Interviewer: A glutamine in one of the target's loops meets two of the nanobody's binding loops at once. The target is a DUF3224 domain-containing protein from Alteromonas.

Target sequence: MKKIVGEFDVELNPVEPTFMADDDNTVNRMTISKTYKGELSASGKGEMLSVVTPVQGSAGYVAMEIIKGSVEGKTGAFVVQHSGIMGPSGEALNIPIIPNSGSGELSGIVGSMQIKVNNGKHYYELEYGLQEPD

Starting nanobody: QVQLVESGGGLVQAGGSLRLSCAASGFTVSDSDPAWYRQAPGKEREWVAAIHRFFGVTRYADSVKGRFTISRDNAKNTVYLQMNSLKPEDTAVYYCNVLHLDENGKYHEYWGQGTQVTVSA

Predicted starting complex, target first:
Amino acid sequence: MKKIVGEFDVELNPVEPTFMADDDNTVNRMTISKTYKGELSASGKGEMLSVVTPVQGSAGYVAMEIIKGSVEGKTGAFVVQHSGIMGPSGEALNIPIIPNSGSGELSGIVGSMQIKVNNGKHYYELEYGLQEPD
Amino acid sequence: QVQLVESGGGLVQAGGSLRLSCAASGFTVSDSDPAWYRQAPGKEREWVAAIHRFFGVTRYADSVKGRFTISRDNAKNTVYLQMNSLKPEDTAVYYCNVLHLDENGKYHEYWGQGTQVTVSA
């Protein structure tokens, strides 16, 4: 398993959700558009569904994101799944690569991503390997 | 040292507008969950508006929806409350509040000193 780090830009654009809560929870649906820079040089596109609760800082989300470009010079695409819970007691984000979602030179890619925001800048850490099908 | 400094309060006639500012130092607003509260004389402090740090989603109390807008400028490390169509019942001391998650995963709650908003009939 190899580990690469870098920055990304992200744009989240709201779209109308197909349902709403009957209480003070707020349902949000957003498109994801990312540009990954560095050894992961790629675009990301996806959608997320989230709920922001009436408790400040408390929320959860799920997302699907297709990443297309290059990983350390190997060209292809793969898919990550996001799940995240945030609140006053901390954050828990999980962003695994969906097995068998790799294509091109990224066929057989496995691993996971971490993301962090610091001073308004977005950073990724991708831990990955390439598995032979045989 | 952490500070929140509010400004922009004052006297305004009903129907007017004010913009409150909350300048933060000692931590980064972009990594935090900001909010505005207010307290009128003889009443309990009430929540007014908030931004979620991760999604940028804004939420508002029913009494201010459509009239007030919370925003932030990460480059200036500042939170704003734009108040339009002001009513006498909006008269209160307005407080900036921030929940900041440090790198050890611990939340810190910070309050400003408050700024008076008075809306005359």
């Amino acid at each position: 398993m190899k580990k690469i780090v870098g920055e990304f830009d992200v744009e989240l654009n709201p779209v109308e959700p197909t349902f709403m809560a009957d209480d003070d929870n707020t349902v949000n649906r957003m498109t994801i558009s990312k540009t990954y820079k560095g050894e992961l040089s790629a675009s990301g596109k996806g959608e997320m569904l989230s709920v922001v609760t009436p408790v400040q800082g408390s929320a959860g989300y799920v997302a699907m994101e297709i990443i297309k470009g290059s990983v350390e010079g190997k060209t292809g695409a793969f898919v990550v799944q996001h799940s995240g819970i945030m609140g006053p007691s901390g954050e828990a984000l999980n962003i695994p690569i969906i097995p068998n979602s790799g294509s091109g030179e990224l066929s057989g890619i496995v691993g996971s991503m971490q993301i962090k925001v610091n001073n308004g800048k977005h950073y990724y850490e991708l831990e990955y390997g390439l598995q032979e099908p045989d | 040292q952490v500070q929140l400094v509010e400004s922009g309060g004052g006297l305004v006639q009903a129907g007017g507008s004010l913009r409150l500012s909350c300048a933060a130092s000692g931590f980064t607003v972009s990594d935090s969950d900001p909010a505005w509260y207010r307290q009128a004389p003889g009443k309990e402090r009430e929540w007014v508006a908030a931004i979620h740090r991760f999604f940028g989603v804004t939420r508002y109390a029913d009494s201010v929806k459509g009239r007030f807008t919370i925003s932030r400028d990460n480059a200036k490390n500042t939170v704003y409350l734009q108040m339009n169509s002001l009513k006498p019942e909006d008269t209160a001391v307005y407080y900036c509040n921030v929940l900041h998650l440090d790198e050890n995963g611990k939340y810190h709650e910070y309050w400003g000193q408050g700024t008076q908003v008075t809306v005359s009939a």

How does the nanobody sit?

Designer: The structures and binding effects here are model predictions, not experimental findings. That glutamine, target Q56, meets CDR1 and CDR3, while CDR2 lies on strands carrying target V52, Y61 and M86. Numbering runs sequentially along each chain, with no antibody scheme. Each step is compared with the baseline, the best design so far.

Interviewer: The first mutations are F54I and V57T, in CDR2. F54 rests on target Y61, M86 and L93, and V57 on target N28 and V52. Would this variant be preferred?

Designer: Yes, it is predicted to bind far better and becomes the baseline. I54 keeps only target M86, while T57 touches target T26 and V52 and hydrogen-bonds to N28. A hydroxyl plausibly suits that polar spot, though either mutation could be responsible.

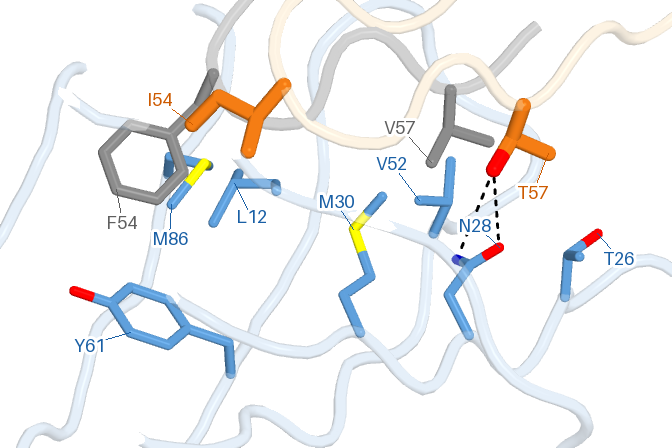
V57T and F54I near target N28, V52 and M86, with old side chains gray, new ones orange and target residues blue. Dashes in these pictures mark polar contacts in a single prediction; the text goes by what most predictions agree on, which may be fewer bonds.

Interviewer: A35Y changes a CDR1 alanine touching target Q56, and R59L a CDR2 arginine bonded to the backbone of target P54. What's the outcome?

Designer: A large predicted reduction, with no reliable placement on the target. Tyrosine may crowd the glutamine, and leucine's side chain cannot hydrogen-bond.

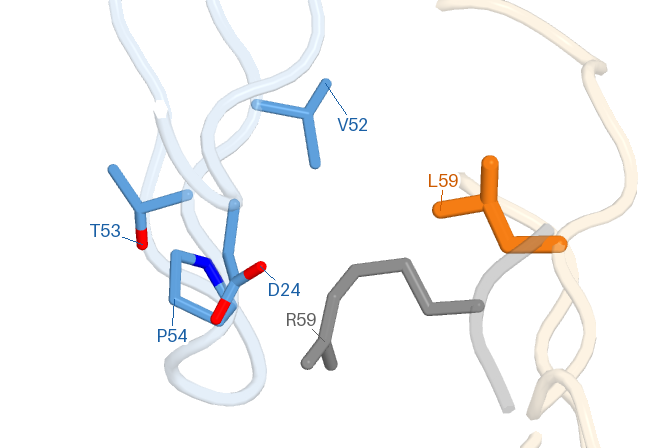
R59L beside target D24, T53 and P54.

Interviewer: N97Q lengthens a CDR3 amide that hydrogen-bonds to target Q56. Better, worse or the same?

Designer: About the same in the model, so N97 stays. Glutamine keeps the bond, suggesting that either amide can reach.

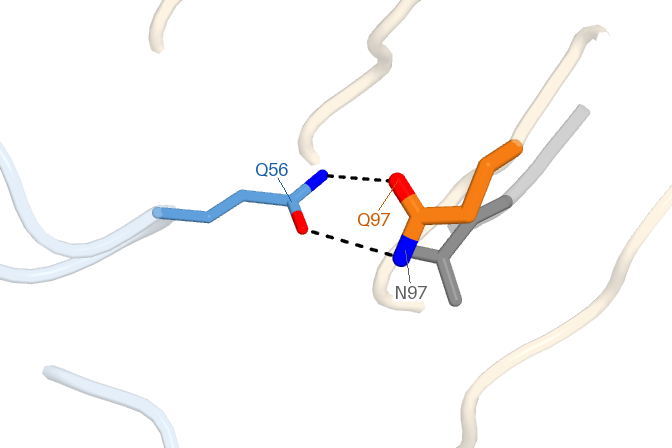
N97Q beside target Q56.

Interviewer: Next are D31N and L99G. D31, in CDR1, bonds to the backbone of target N119 and G120, and L99, in CDR3, lies against target Q56 and P88. Is this preferred?

Designer: No, the baseline is expected to bind far better. The variant's position is uncertain. A neutral amide may hold that backbone less well, and glycine removes a hydrophobic side chain.

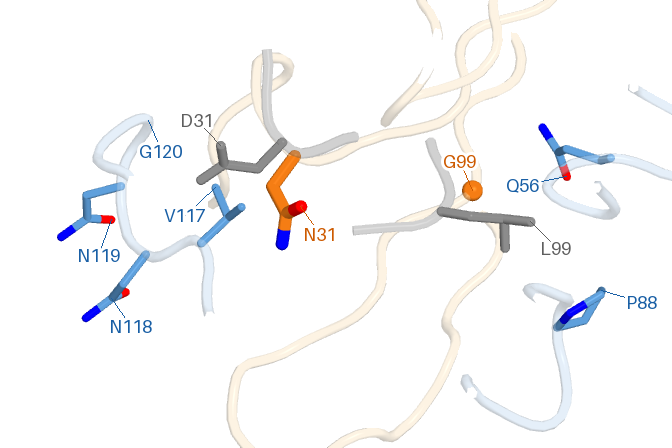
D31N and L99G with target Q56, P88, N119 and G120.

Interviewer: R59N replaces the arginine on target P54, and E103W a CDR3 glutamate touching target N118. What happens to binding?

Designer: A predicted improvement, and both are carried forward. N59 bonds to the backbone of target T53 while touching P54, and W103 spreads over target K116, N118 and Y123. Binder K65 gains a salt bridge to target D24, and binder G105 a backbone bond to target E91. The broad ring probably buries more surface, but the two contributions can't be separated.

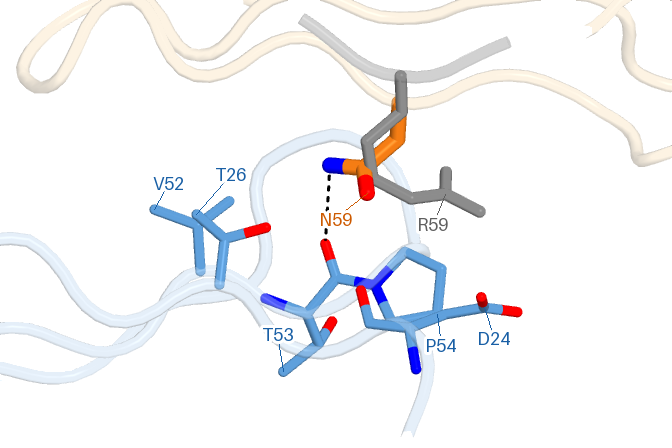
R59N among target D24, T53 and P54.

Interviewer: T57V removes the hydroxyl bonded to target N28, and G105T changes the CDR3 glycine paired with target E91. How does that compare?

Designer: Far worse, by prediction. V57 still fits against the target, but both hydrogen bonds go, and T105 only grazes target G90. Either lost bond could matter.

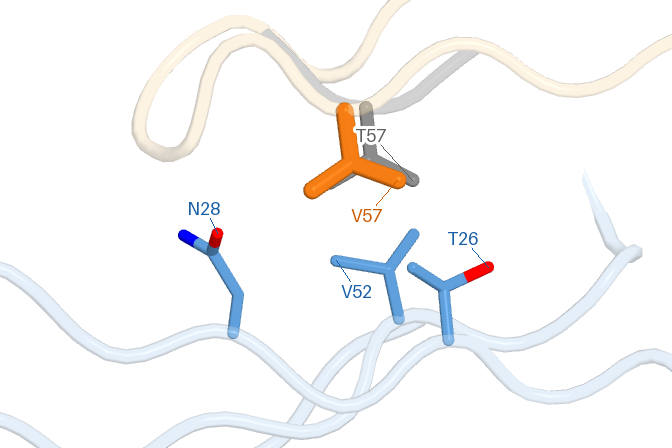
T57V with target T26, N28 and V52.

Interviewer: D31W replaces the aspartate, which now touches target V117 as well as bonding to N119 and G120. Would it beat the baseline?

Designer: No, it is modelled as far worse, without a dependable bound structure. Tryptophan likely cannot fit there or accept those hydrogen bonds.

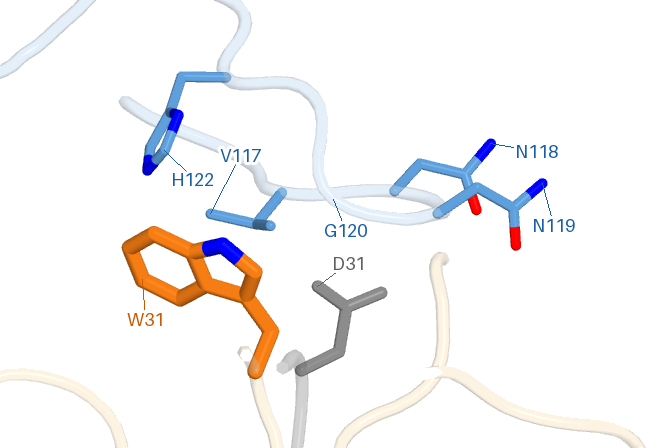
D31W by target V117, N119 and G120.

Interviewer: V98I enlarges a CDR3 residue that hardly reaches target Q56. What's the effect?

Designer: A reduction in predicted binding. I98 remains peripheral, but binder Y37, in the framework, loses its hydrogen bond to target Q56. The added bulk may shift its neighbours.

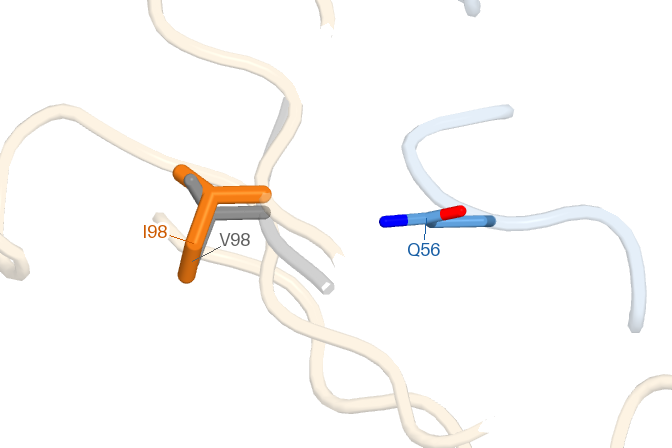
V98I near target Q56.

Interviewer: Now H52Y with W103I. H52, in CDR2, nestles against target V52, G57 and A59, bonding to the G57 backbone. W103 covers target K116, N118 and Y123. Better, worse or unchanged?

Designer: Far worse in the prediction, which finds no convincing arrangement. Tyrosine may be too long for the histidine's niche, and isoleucine too small to replace the ring.

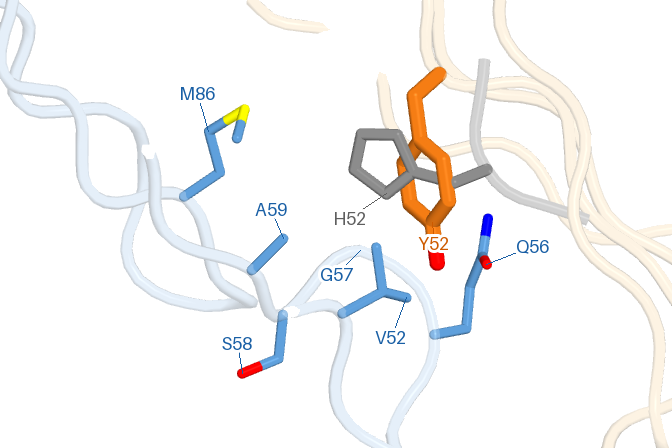
H52Y among target V52, G57 and A59.

Interviewer: N59R comes with L101H. N59 holds target T53 and P54, and L101, in CDR3, leans on target E91. Is the variant favored?

Designer: No, the baseline is predicted to bind better. R59 bonds to target T26 and the D24 backbone, and H101 to the backbone of target G87. However, binder K65 loses its salt bridge and G105 its backbone bond, which may outweigh those gains.

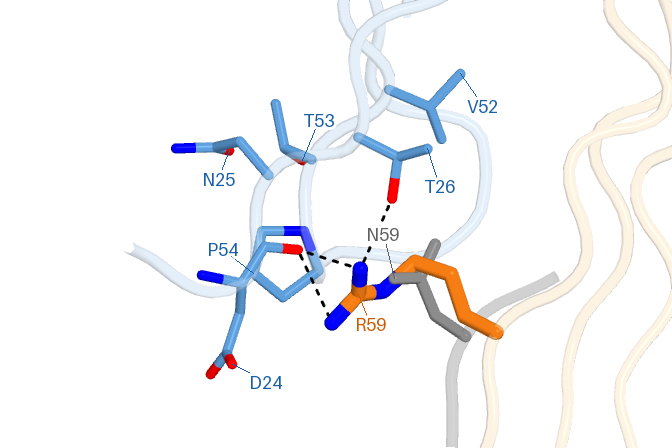
N59R with target D24, T26 and P54.

Interviewer: P34T changes a CDR1 proline that just brushes target Q56. What's the outcome?

Designer: A large computed reduction. T34 is equally marginal, while binder A50 loses contact with target Q56 and binder N59 with target P54. Its own contacts don't explain the drop; perhaps proline holds the loop in shape.

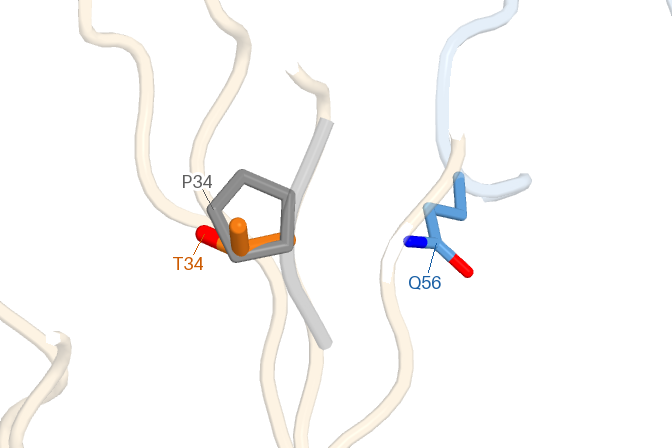
P34T near target Q56.

Interviewer: T57L and N59R replace the side chains bonded to target N28 and T53. Where does that leave binding?

Designer: Far worse, the model says, and its contacts are too uncertain to read. Leucine lacks the hydroxyl, and both larger residues may crowd this surface.

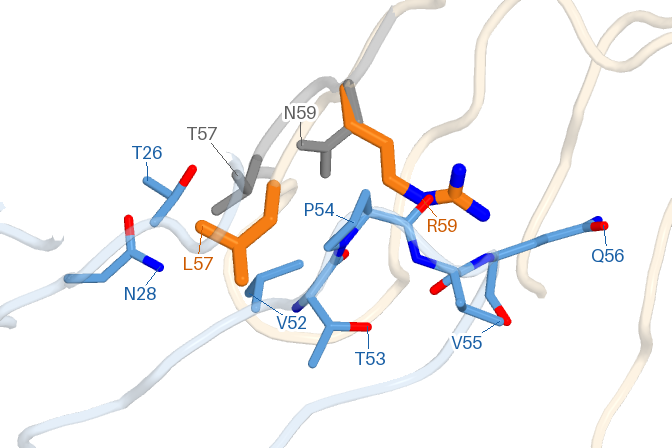
N59R and T57L laid onto the earlier design's pose, near target N28, T53 and P54.

Interviewer: Y107T replaces a CDR3 tyrosine lying along target P88, S89 and G90, paired backbone to backbone with S89. Would it be preferred?

Designer: Yes, it is expected to bind better and joins the baseline. T107 keeps the pairing and adds hydrogen bonds to the backbone of target P88 and S89. Binder L99 also reaches target P88, and binder L101 target V117. A short side chain probably puts its hydroxyl where this loop can use it.

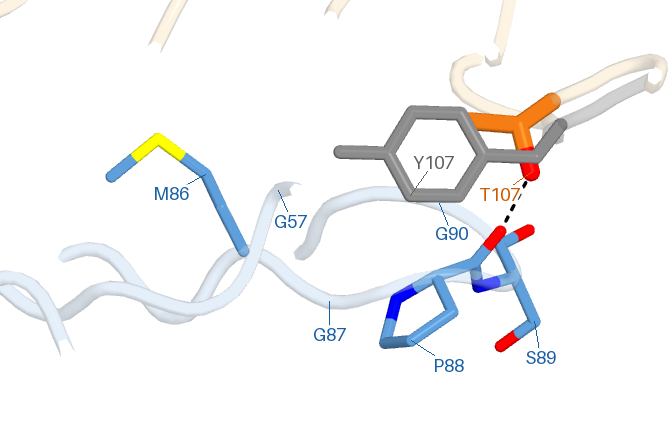
Y107T along target P88, S89 and G90.

Interviewer: P34H changes the proline skimming target Q56, and F55L a CDR2 ring contacting target M30, M48, S50, V52, A59, Y61 and M86. What's the result?

Designer: A steep predicted reduction, with no trustworthy complex. Leucine may underfill that largely hydrophobic patch, though losing the proline could be enough, as P34T suggests.

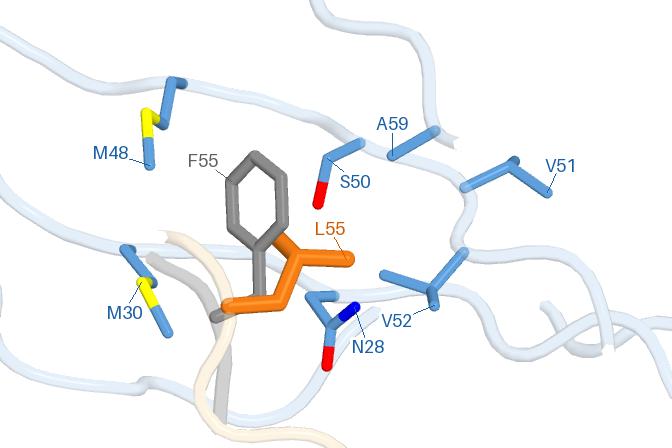
F55L laid onto the earlier design's pose, among target M30, M48, V52 and A59.

Interviewer: D31S shortens the residue meeting target V117, N119 and G120. Better, worse or the same?

Designer: Far worse, as computed. Serine scarcely reaches those three, binder T107 loses its bonds to target S89, and binder D62 approaches the like-charged target D24. With larger and smaller replacements both faring poorly, aspartate's reach and charge seem important.

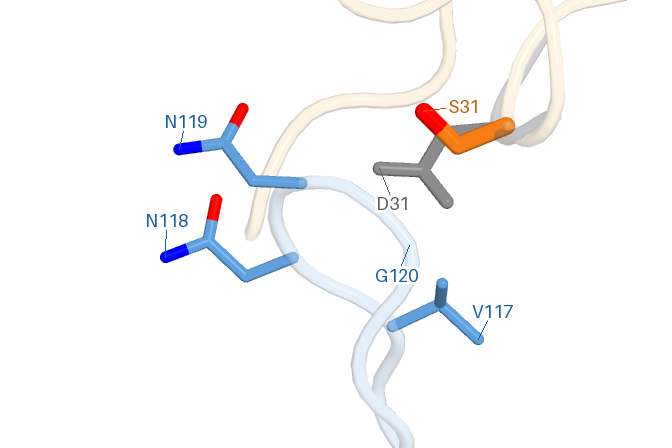
D31S by target V117, N119 and G120.

Interviewer: D102M alters a CDR3 residue at the fringe of target V117, and T107L the threonine bonded to target P88 and S89. Is this preferred?

Designer: No, the baseline is modelled to bind far better, and the variant has no clear placement. Losing the threonine's hydroxyl is a plausible cause, though methionine may also disturb the loop.

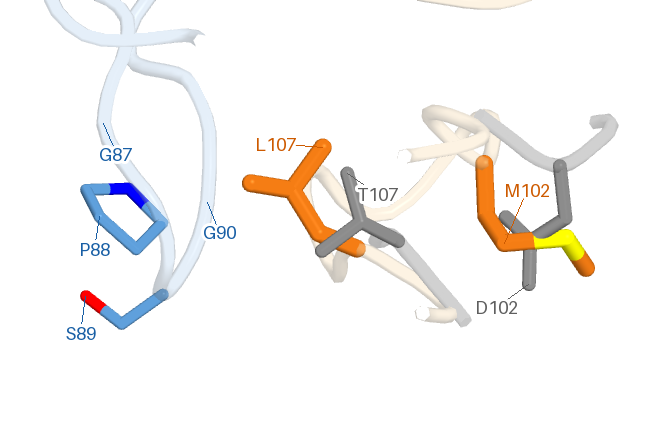
T107L and D102M with target P88, S89 and G90.

Interviewer: D31F and T107W put aromatic rings where the binder bonds to target N119 and G120, and to target P88 and S89. What happens?

Designer: A large predicted reduction, with no settled binding geometry. Both rings probably trade short polar contacts for bulk the loops cannot accommodate.

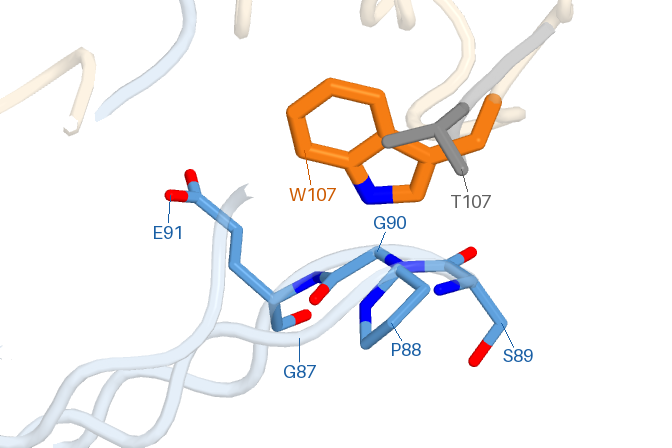
T107W laid onto the earlier design's pose, beside target P88, S89 and E91.

Interviewer: Which design comes out best overall?

Designer: The one carrying F54I, V57T, R59N, E103W and Y107T. It is predicted to bind far better than the start, with a confidently modelled interface.

Its sequence: QVQLVESGGGLVQAGGSLRLSCAASGFTVSDSDPAWYRQAPGKEREWVAAIHRIFGTTNYADSVKGRFTISRDNAKNTVYLQMNSLKPEDTAVYYCNVLHLDWNGKTHEYWGQGTQVTVSA

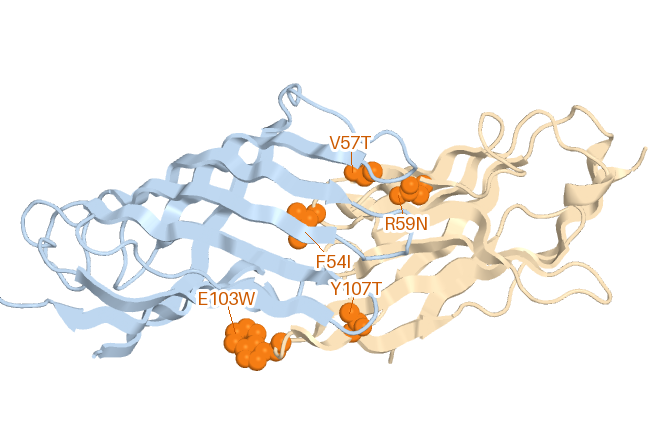
The final complex, target pale blue and binder pale orange, with side chains that differ from the start as orange spheres.

Interviewer: What does this target want from a binder?

Designer: The predictions favor a hydrophobic centre bordered by short polar side chains. Binder F55 covers the methionine-rich patch, with H52 alongside, and W103 offers a second ring to target K116, N118 and Y123. Binder T57 and N59 hydrogen-bond to target N28 and T53. These five positions change only in paired mutations, so their individual roles are inferred.

Single mutations give firmer support to aspartate at binder position 31 and threonine at 107, each bonding to the backbone of a target loop. Around target Q56, binder A35, A50 and L99 supply packing, while Y37 and either amide at 97 supply hydrogen bonds.

The predictions disfavor bulky replacements for the short polar residues, shortening binder D31, and disturbing binder P34 or V98, which make little contact themselves but appear to position the residues that do.